The target was a DUF2922 domain-containing protein from Thermoanaerobacteraceae.

Target sequence: MAVQLQMNFKNKLGSNFRINVDNALETLTDDQVKTAMETIISKNIFDTSGGELVEAVSASLVSTTEKEFAVK

Starting antibody Fv, numbered sequentially along each chain: VH: EVQLLESGGGLVQPGGSLRLSCAASGFTLDNFEMNWVRQAPGKGLEWVSSIDPLNGKTYYADSVKGRFTISRDNSKNTLYLQMNSLRAEDTAVYYCAGRHLFTAPIVWGQGTTVTVSS VL: DIQMTQSPSSLSASVGDRVTITCRSSQRISRFLNWYQQKPGKAPKLLIFVASKLASGVPSRFRGSGSETDFTLTISGLQPEDSATYYCQQNYRVAWTFGGGTKVEIK

Every structure and binding effect described here was predicted by computation rather than measured.

## Design 1: heavy Glu33Gln

Heavy Glu33, in CDR-H1, formed a salt bridge with target Lys43. Its mutation to glutamine seemed to diminish predicted affinity sharply, and the starting sequence remained the parent. No reliable binding pose emerged. Removing the negative charge probably left Lys43 facing the nearby heavy Arg99 with nothing to offset their repulsion.

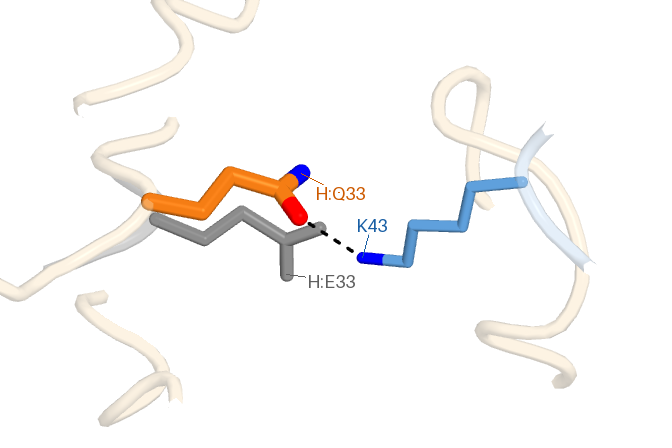
Heavy Glu33Gln beside target Lys43, with the old side chain in gray, the new one in orange and the target in blue. Dashes in these pictures mark polar contacts in a single prediction; the discussion ignores those that don't recur across predictions.

## Design 2: heavy Phe102Trp

Heavy Phe102, in CDR-H3, lay against target Leu5, Met7, Val21, Leu28 and Ala36. The variant's predicted affinity sank below that of the parent sequence, which was retained. Tryptophan lost Leu5 and Met7, although heavy Asp52 gained a salt bridge with target Lys43. The larger ring probably fitted this hydrophobic pocket less well.

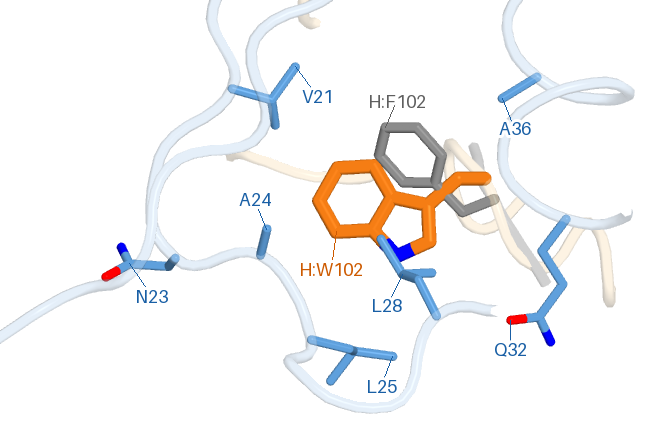
Heavy Phe102Trp among target residues including Val21, Leu28 and Ala36.

## Design 3: light Phe32Glu

Light Phe32, in CDR-L1, rested on Thr35 and Glu38 of a target helix. Set against the parent sequence, the variant was a weaker predicted binder and was discarded. Its pose was uncertain, but exchanging an aromatic ring for a negative charge beside Glu38 plausibly cost packing and added repulsion.

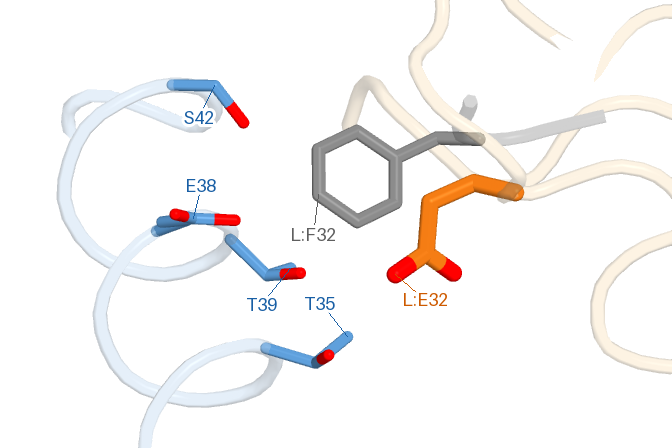
Light Phe32Glu near target Thr35, Glu38, Thr39 and Ser42.

## Design 4: heavy Ala104Gly

Heavy Ala104, in CDR-H3, made no consistent contact with the target. Glycine appeared to lower computed affinity and was not kept. The complex could not be modelled reliably, so contacts offered no explanation; glycine may have made the loop too flexible.

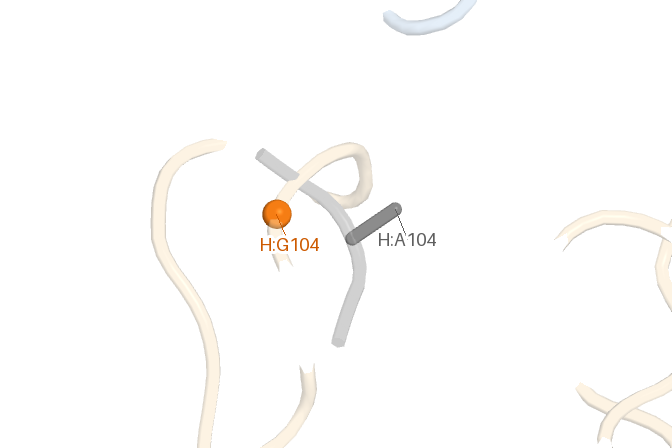
Heavy Ala104Gly, with no target residue close enough to be drawn.

## Design 5: heavy Arg99Glu

Heavy Arg99, in CDR-H3, held its positive charge close to target Lys43. The variant's predicted affinity rose above that of the parent sequence, and it became the new parent. Glu99 formed a salt bridge with Lys43, while heavy Asp52 came to rest on target Ile45. Turning repulsion into attraction was the likely benefit.

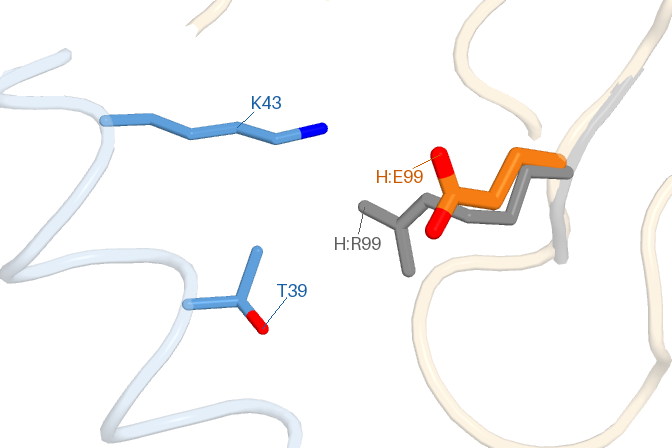
Heavy Arg99Glu near target Thr39 and Lys43.

## Design 6: heavy Glu33Gln

Heavy Glu33 still formed its salt bridge with target Lys43, now alongside Glu99. Compared with this parent sequence, the glutamine variant was a stronger predicted binder and was carried forward. Gln33 hydrogen-bonded to Lys43, heavy Pro53 and Asn55 gained packing with target Ile45, and heavy Leu101 met target Ala36.

The mutation from Design 1 thus had the opposite effect once position 99 had changed. With Glu99 balancing the lysine, a second buried negative charge was probably more costly than a neutral polar partner.

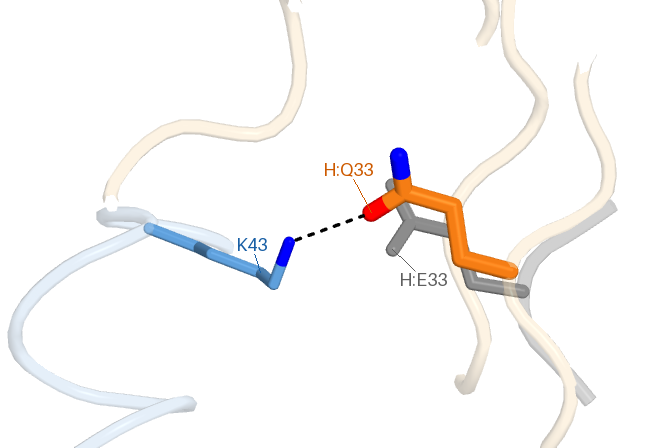
Heavy Glu33Gln beside target Lys43.

## Design 7: heavy Asn55Gly

Heavy Asn55, in CDR-H2, hydrogen-bonded to the backbone of target Ile45 and lay against Ile45 and Phe46. Glycine seemed to weaken predicted binding and was rejected. It only grazed Ile45, and light Arg93 lost a backbone hydrogen bond to target Lys43. The asparagine side chain apparently helped secure this target loop.

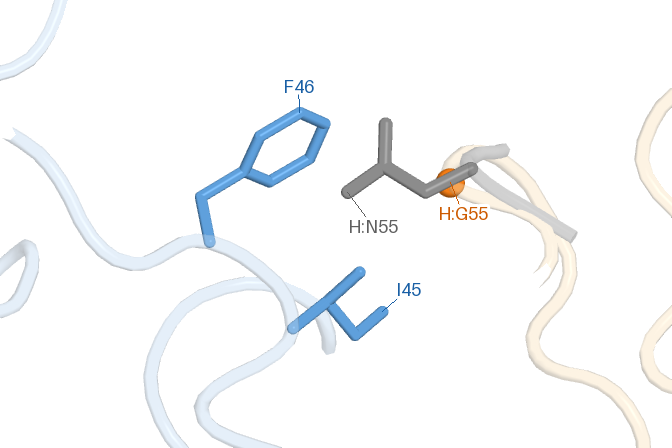
Heavy Asn55Gly near target Ile45 and Phe46.

## Design 8: heavy Glu99Gln

Heavy Glu99 supplied the salt bridge to target Lys43. The variant's expected affinity fell below that of the parent sequence, so glutamate stayed. Gln99 had no lasting target contact. Heavy Asn31 gained a hydrogen bond to the backbone of target Asp22, but heavy Pro53 lost Ile45 and heavy Leu101 lost Ala36 and Thr39. Since glutamine has nearly the same shape, the charge itself probably mattered.

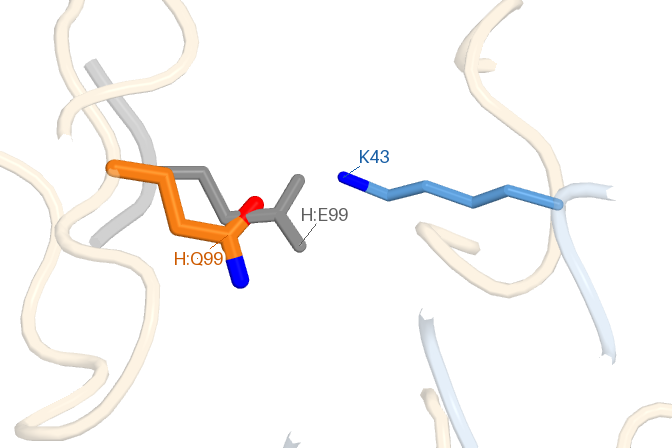
Heavy Glu99Gln beside target Lys43.

## Design 9: heavy Asp52Ala

Heavy Asp52, in CDR-H2, sat against target Ile45. The alanine variant was predicted to bind more strongly than the parent sequence and replaced it. Ala52 kept the contact, although heavy Asn55 no longer packed with Ile45. A methyl group probably suited this hydrophobic neighbor better than a carboxylate, which is costly to remove from water.

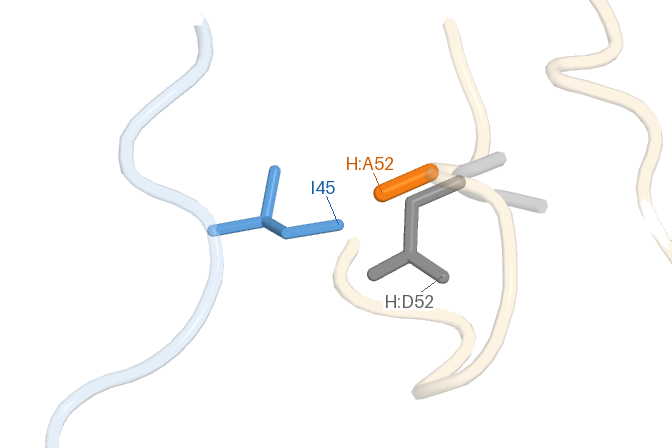
Heavy Asp52Ala against target Ile45.

## Design 10: heavy Ala52Asn

Heavy Ala52 touched target Ile45. Asparagine appeared to reduce computed affinity greatly, and alanine was retained. Asn52 still met Ile45, now joined by heavy Leu54, but heavy Pro53 lost Ile45, heavy Leu101 lost target Thr39, and light Asn91 lost a backbone hydrogen bond to target Lys43. Together with Design 9, this suggested that bulk and polarity were unwelcome here even without charge.

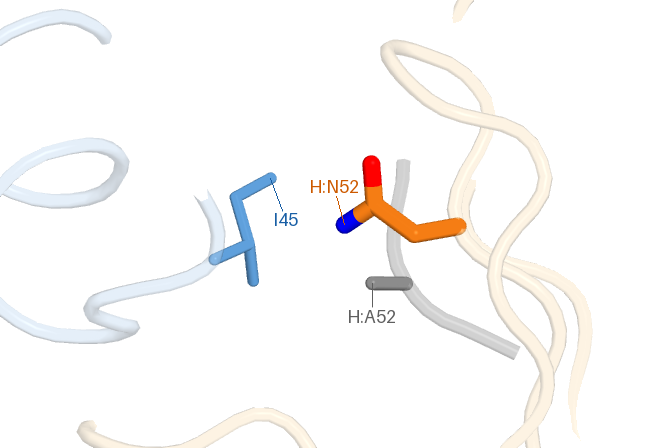
Heavy Ala52Asn against target Ile45.

## Design 11: heavy Asn31Met

Heavy Asn31, in CDR-H1, only brushed target Val21. The variant's predicted affinity dropped below that of the parent sequence, which stood unchanged. Methionine did pack against Val21, so the contacts did not explain the loss.

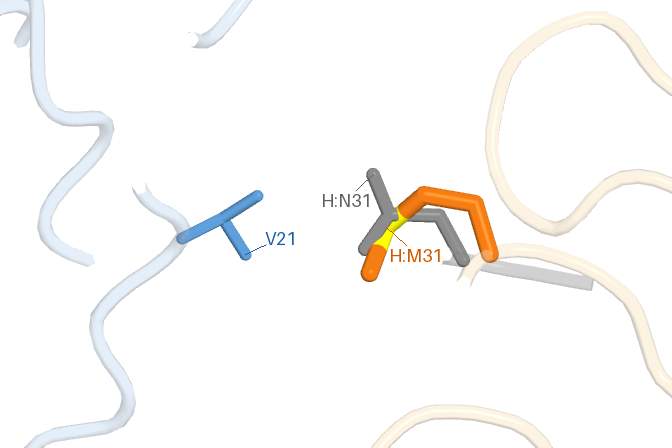
Heavy Asn31Met near target Val21.

## Design 12: heavy Asn55Arg

Heavy Asn55 hydrogen-bonded to the backbone of target Ile45 and rested on Phe46. Relative to the parent sequence, the variant was a weaker modelled binder and was set aside. Arginine kept Phe46 but bonded to the backbone of Asp47 instead. Light Phe32 gained target Thr35, whereas heavy Leu54 lost target Ile40 and light Arg93 lost its backbone bond to Lys43. Like glycine, arginine gave up the Ile45 hydrogen bond, which asparagine was probably the right length to make.

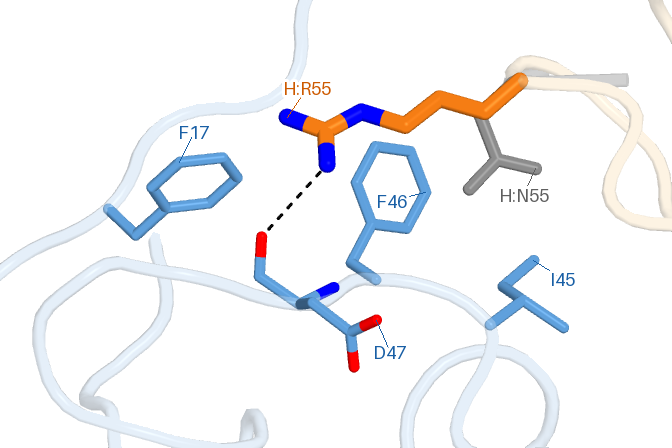
Heavy Asn55Arg near target Phe17, Ile45, Phe46 and Asp47.

## Design 13: light Tyr92Glu

Light Tyr92, in CDR-L3, lay against target Ser42 and hydrogen-bonded to it through its own backbone. Glutamate seemed to diminish predicted affinity and was not adopted. Both interactions survived, leaving the cause unclear; the aromatic ring may simply have covered the surface better.

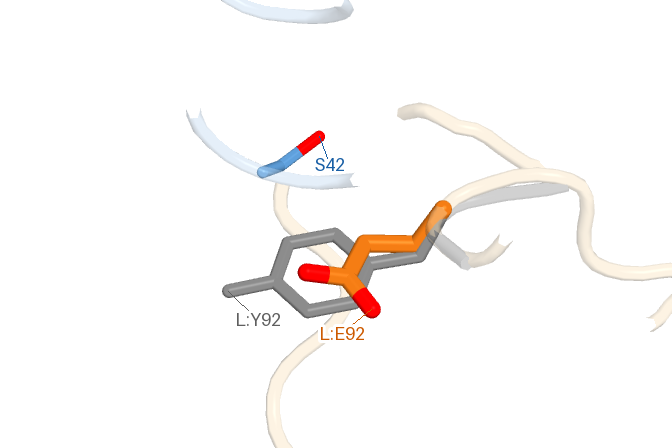
Light Tyr92Glu beside target Ser42.

## Design 14: heavy Tyr59Glu

Heavy Tyr59, in CDR-H2, made only glancing contact with target Asn44 and Ile45. The variant's predicted affinity stayed about level with that of the parent sequence, which was kept. Glu59 had no consistent target contact, suggesting that this peripheral position contributed little.

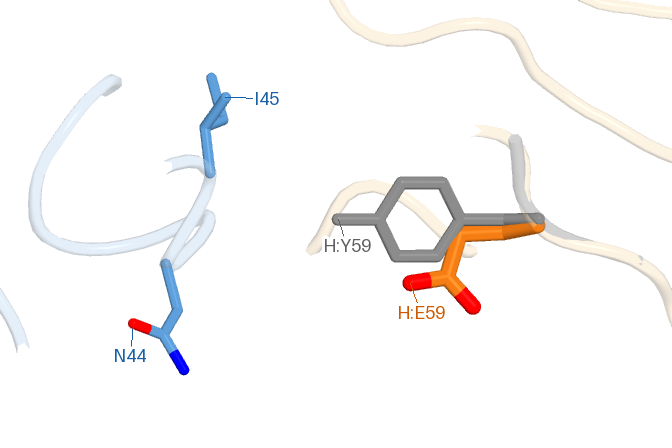
Heavy Tyr59Glu near target Asn44 and Ile45.

## Design 15: heavy Pro105Glu

Heavy Pro105, in CDR-H3, had no persistent contact with the target. The variant was a stronger predicted binder than the parent sequence and took its place. Glu105 made no steady contact either. However, heavy Lys57 gained a hydrogen bond to the backbone of target Ile45 and a salt bridge with Asp47. Heavy Phe102 exchanged target Met7 for Gln32, and heavy Leu101 lost Ile40. The benefit was probably indirect, perhaps because replacing the rigid proline let the loop settle differently.

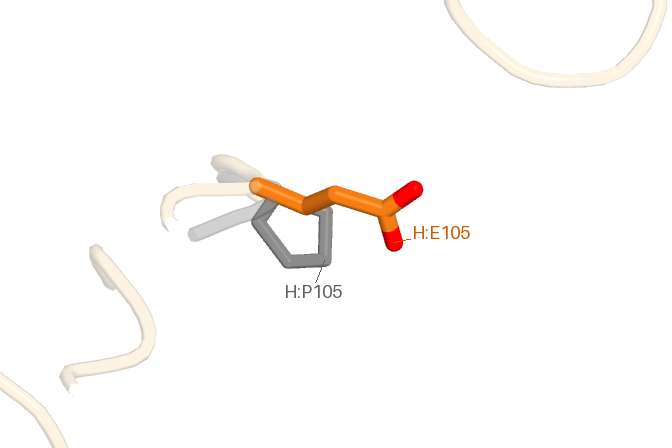
Heavy Pro105Glu, with no target residue close enough to be drawn.

## Design 16: heavy Leu54Arg

Heavy Leu54, in CDR-H2, nestled against target Ile40 and Phe46. Arginine appeared to lower predicted affinity severely and was rejected. It traded that packing for a hydrogen bond to the backbone of target Asn20. Heavy Asn55 also lost Phe46, heavy Lys57 lost its bond to Ile45, and heavy Leu101 lost Ala36. The hydrophobic patch probably could not accommodate a long, charged side chain.

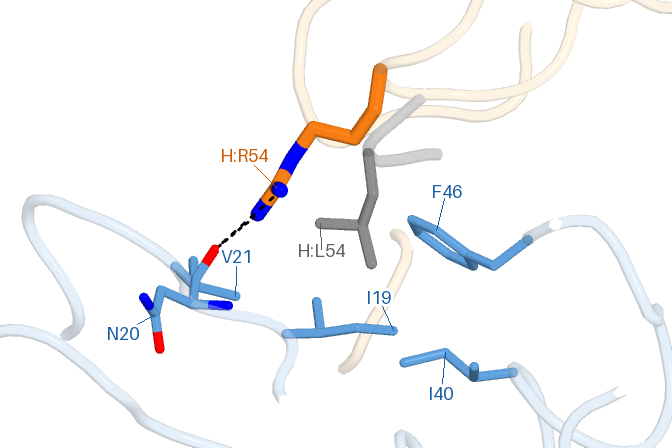
Heavy Leu54Arg among target Ile19, Asn20, Val21, Ile40 and Phe46.

## What the predictions favored

The best sequence was Design 15, carrying heavy Glu33Gln + Asp52Ala + Arg99Glu + Pro105Glu. It had a confidently modelled interface and was predicted to bind far better than the starting antibody.

Final sequence: VH: EVQLLESGGGLVQPGGSLRLSCAASGFTLDNFQMNWVRQAPGKGLEWVSSIAPLNGKTYYADSVKGRFTISRDNSKNTLYLQMNSLRAEDTAVYYCAGEHLFTAEIVWGQGTTVTVSS VL: DIQMTQSPSSLSASVGDRVTITCRSSQRISRFLNWYQQKPGKAPKLLIFVASKLASGVPSRFRGSGSETDFTLTISGLQPEDSATYYCQQNYRVAWTFGGGTKVEIK

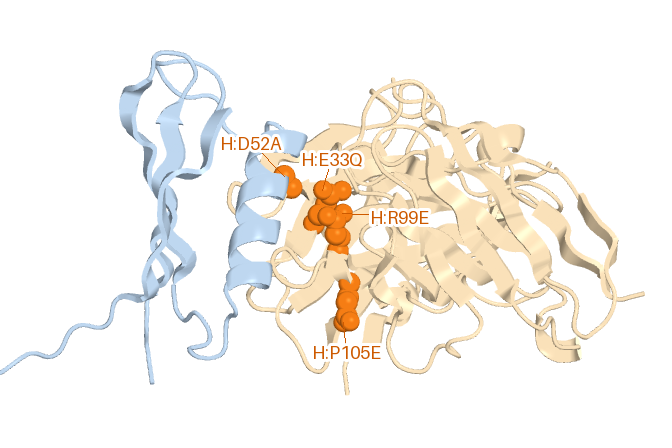
The final complex, with the target in pale blue, the binder in pale orange and the mutated side chains as orange spheres.

Around target Lys43, the predictions favored a single negative charge, heavy Glu99, supported by neutral, polar Gln33. A neighboring positive charge, two negative charges or two neutral partners all fared worse.

Hydrophobic sites called for well-fitted nonpolar side chains: heavy Phe102 against target Leu5, Leu28 and Ala36, heavy Leu54 against Ile40 and Phe46, and small heavy Ala52 against Ile45. Heavy Asn55 was preferred for bonding to the Ile45 backbone, with heavy Lys57 reaching Asp47 nearby. On the light chain, aromatic Phe32 and Tyr92 were favored over glutamate against target Glu38 and Ser42. Away from direct contact, CDR-H3 did better with alanine than glycine at 104, and with glutamate than proline at 105.

The changes to avoid were extra bulk in the Phe102 pocket, polar or charged groups against the hydrophobic residues, and loss of the charge paired with Lys43.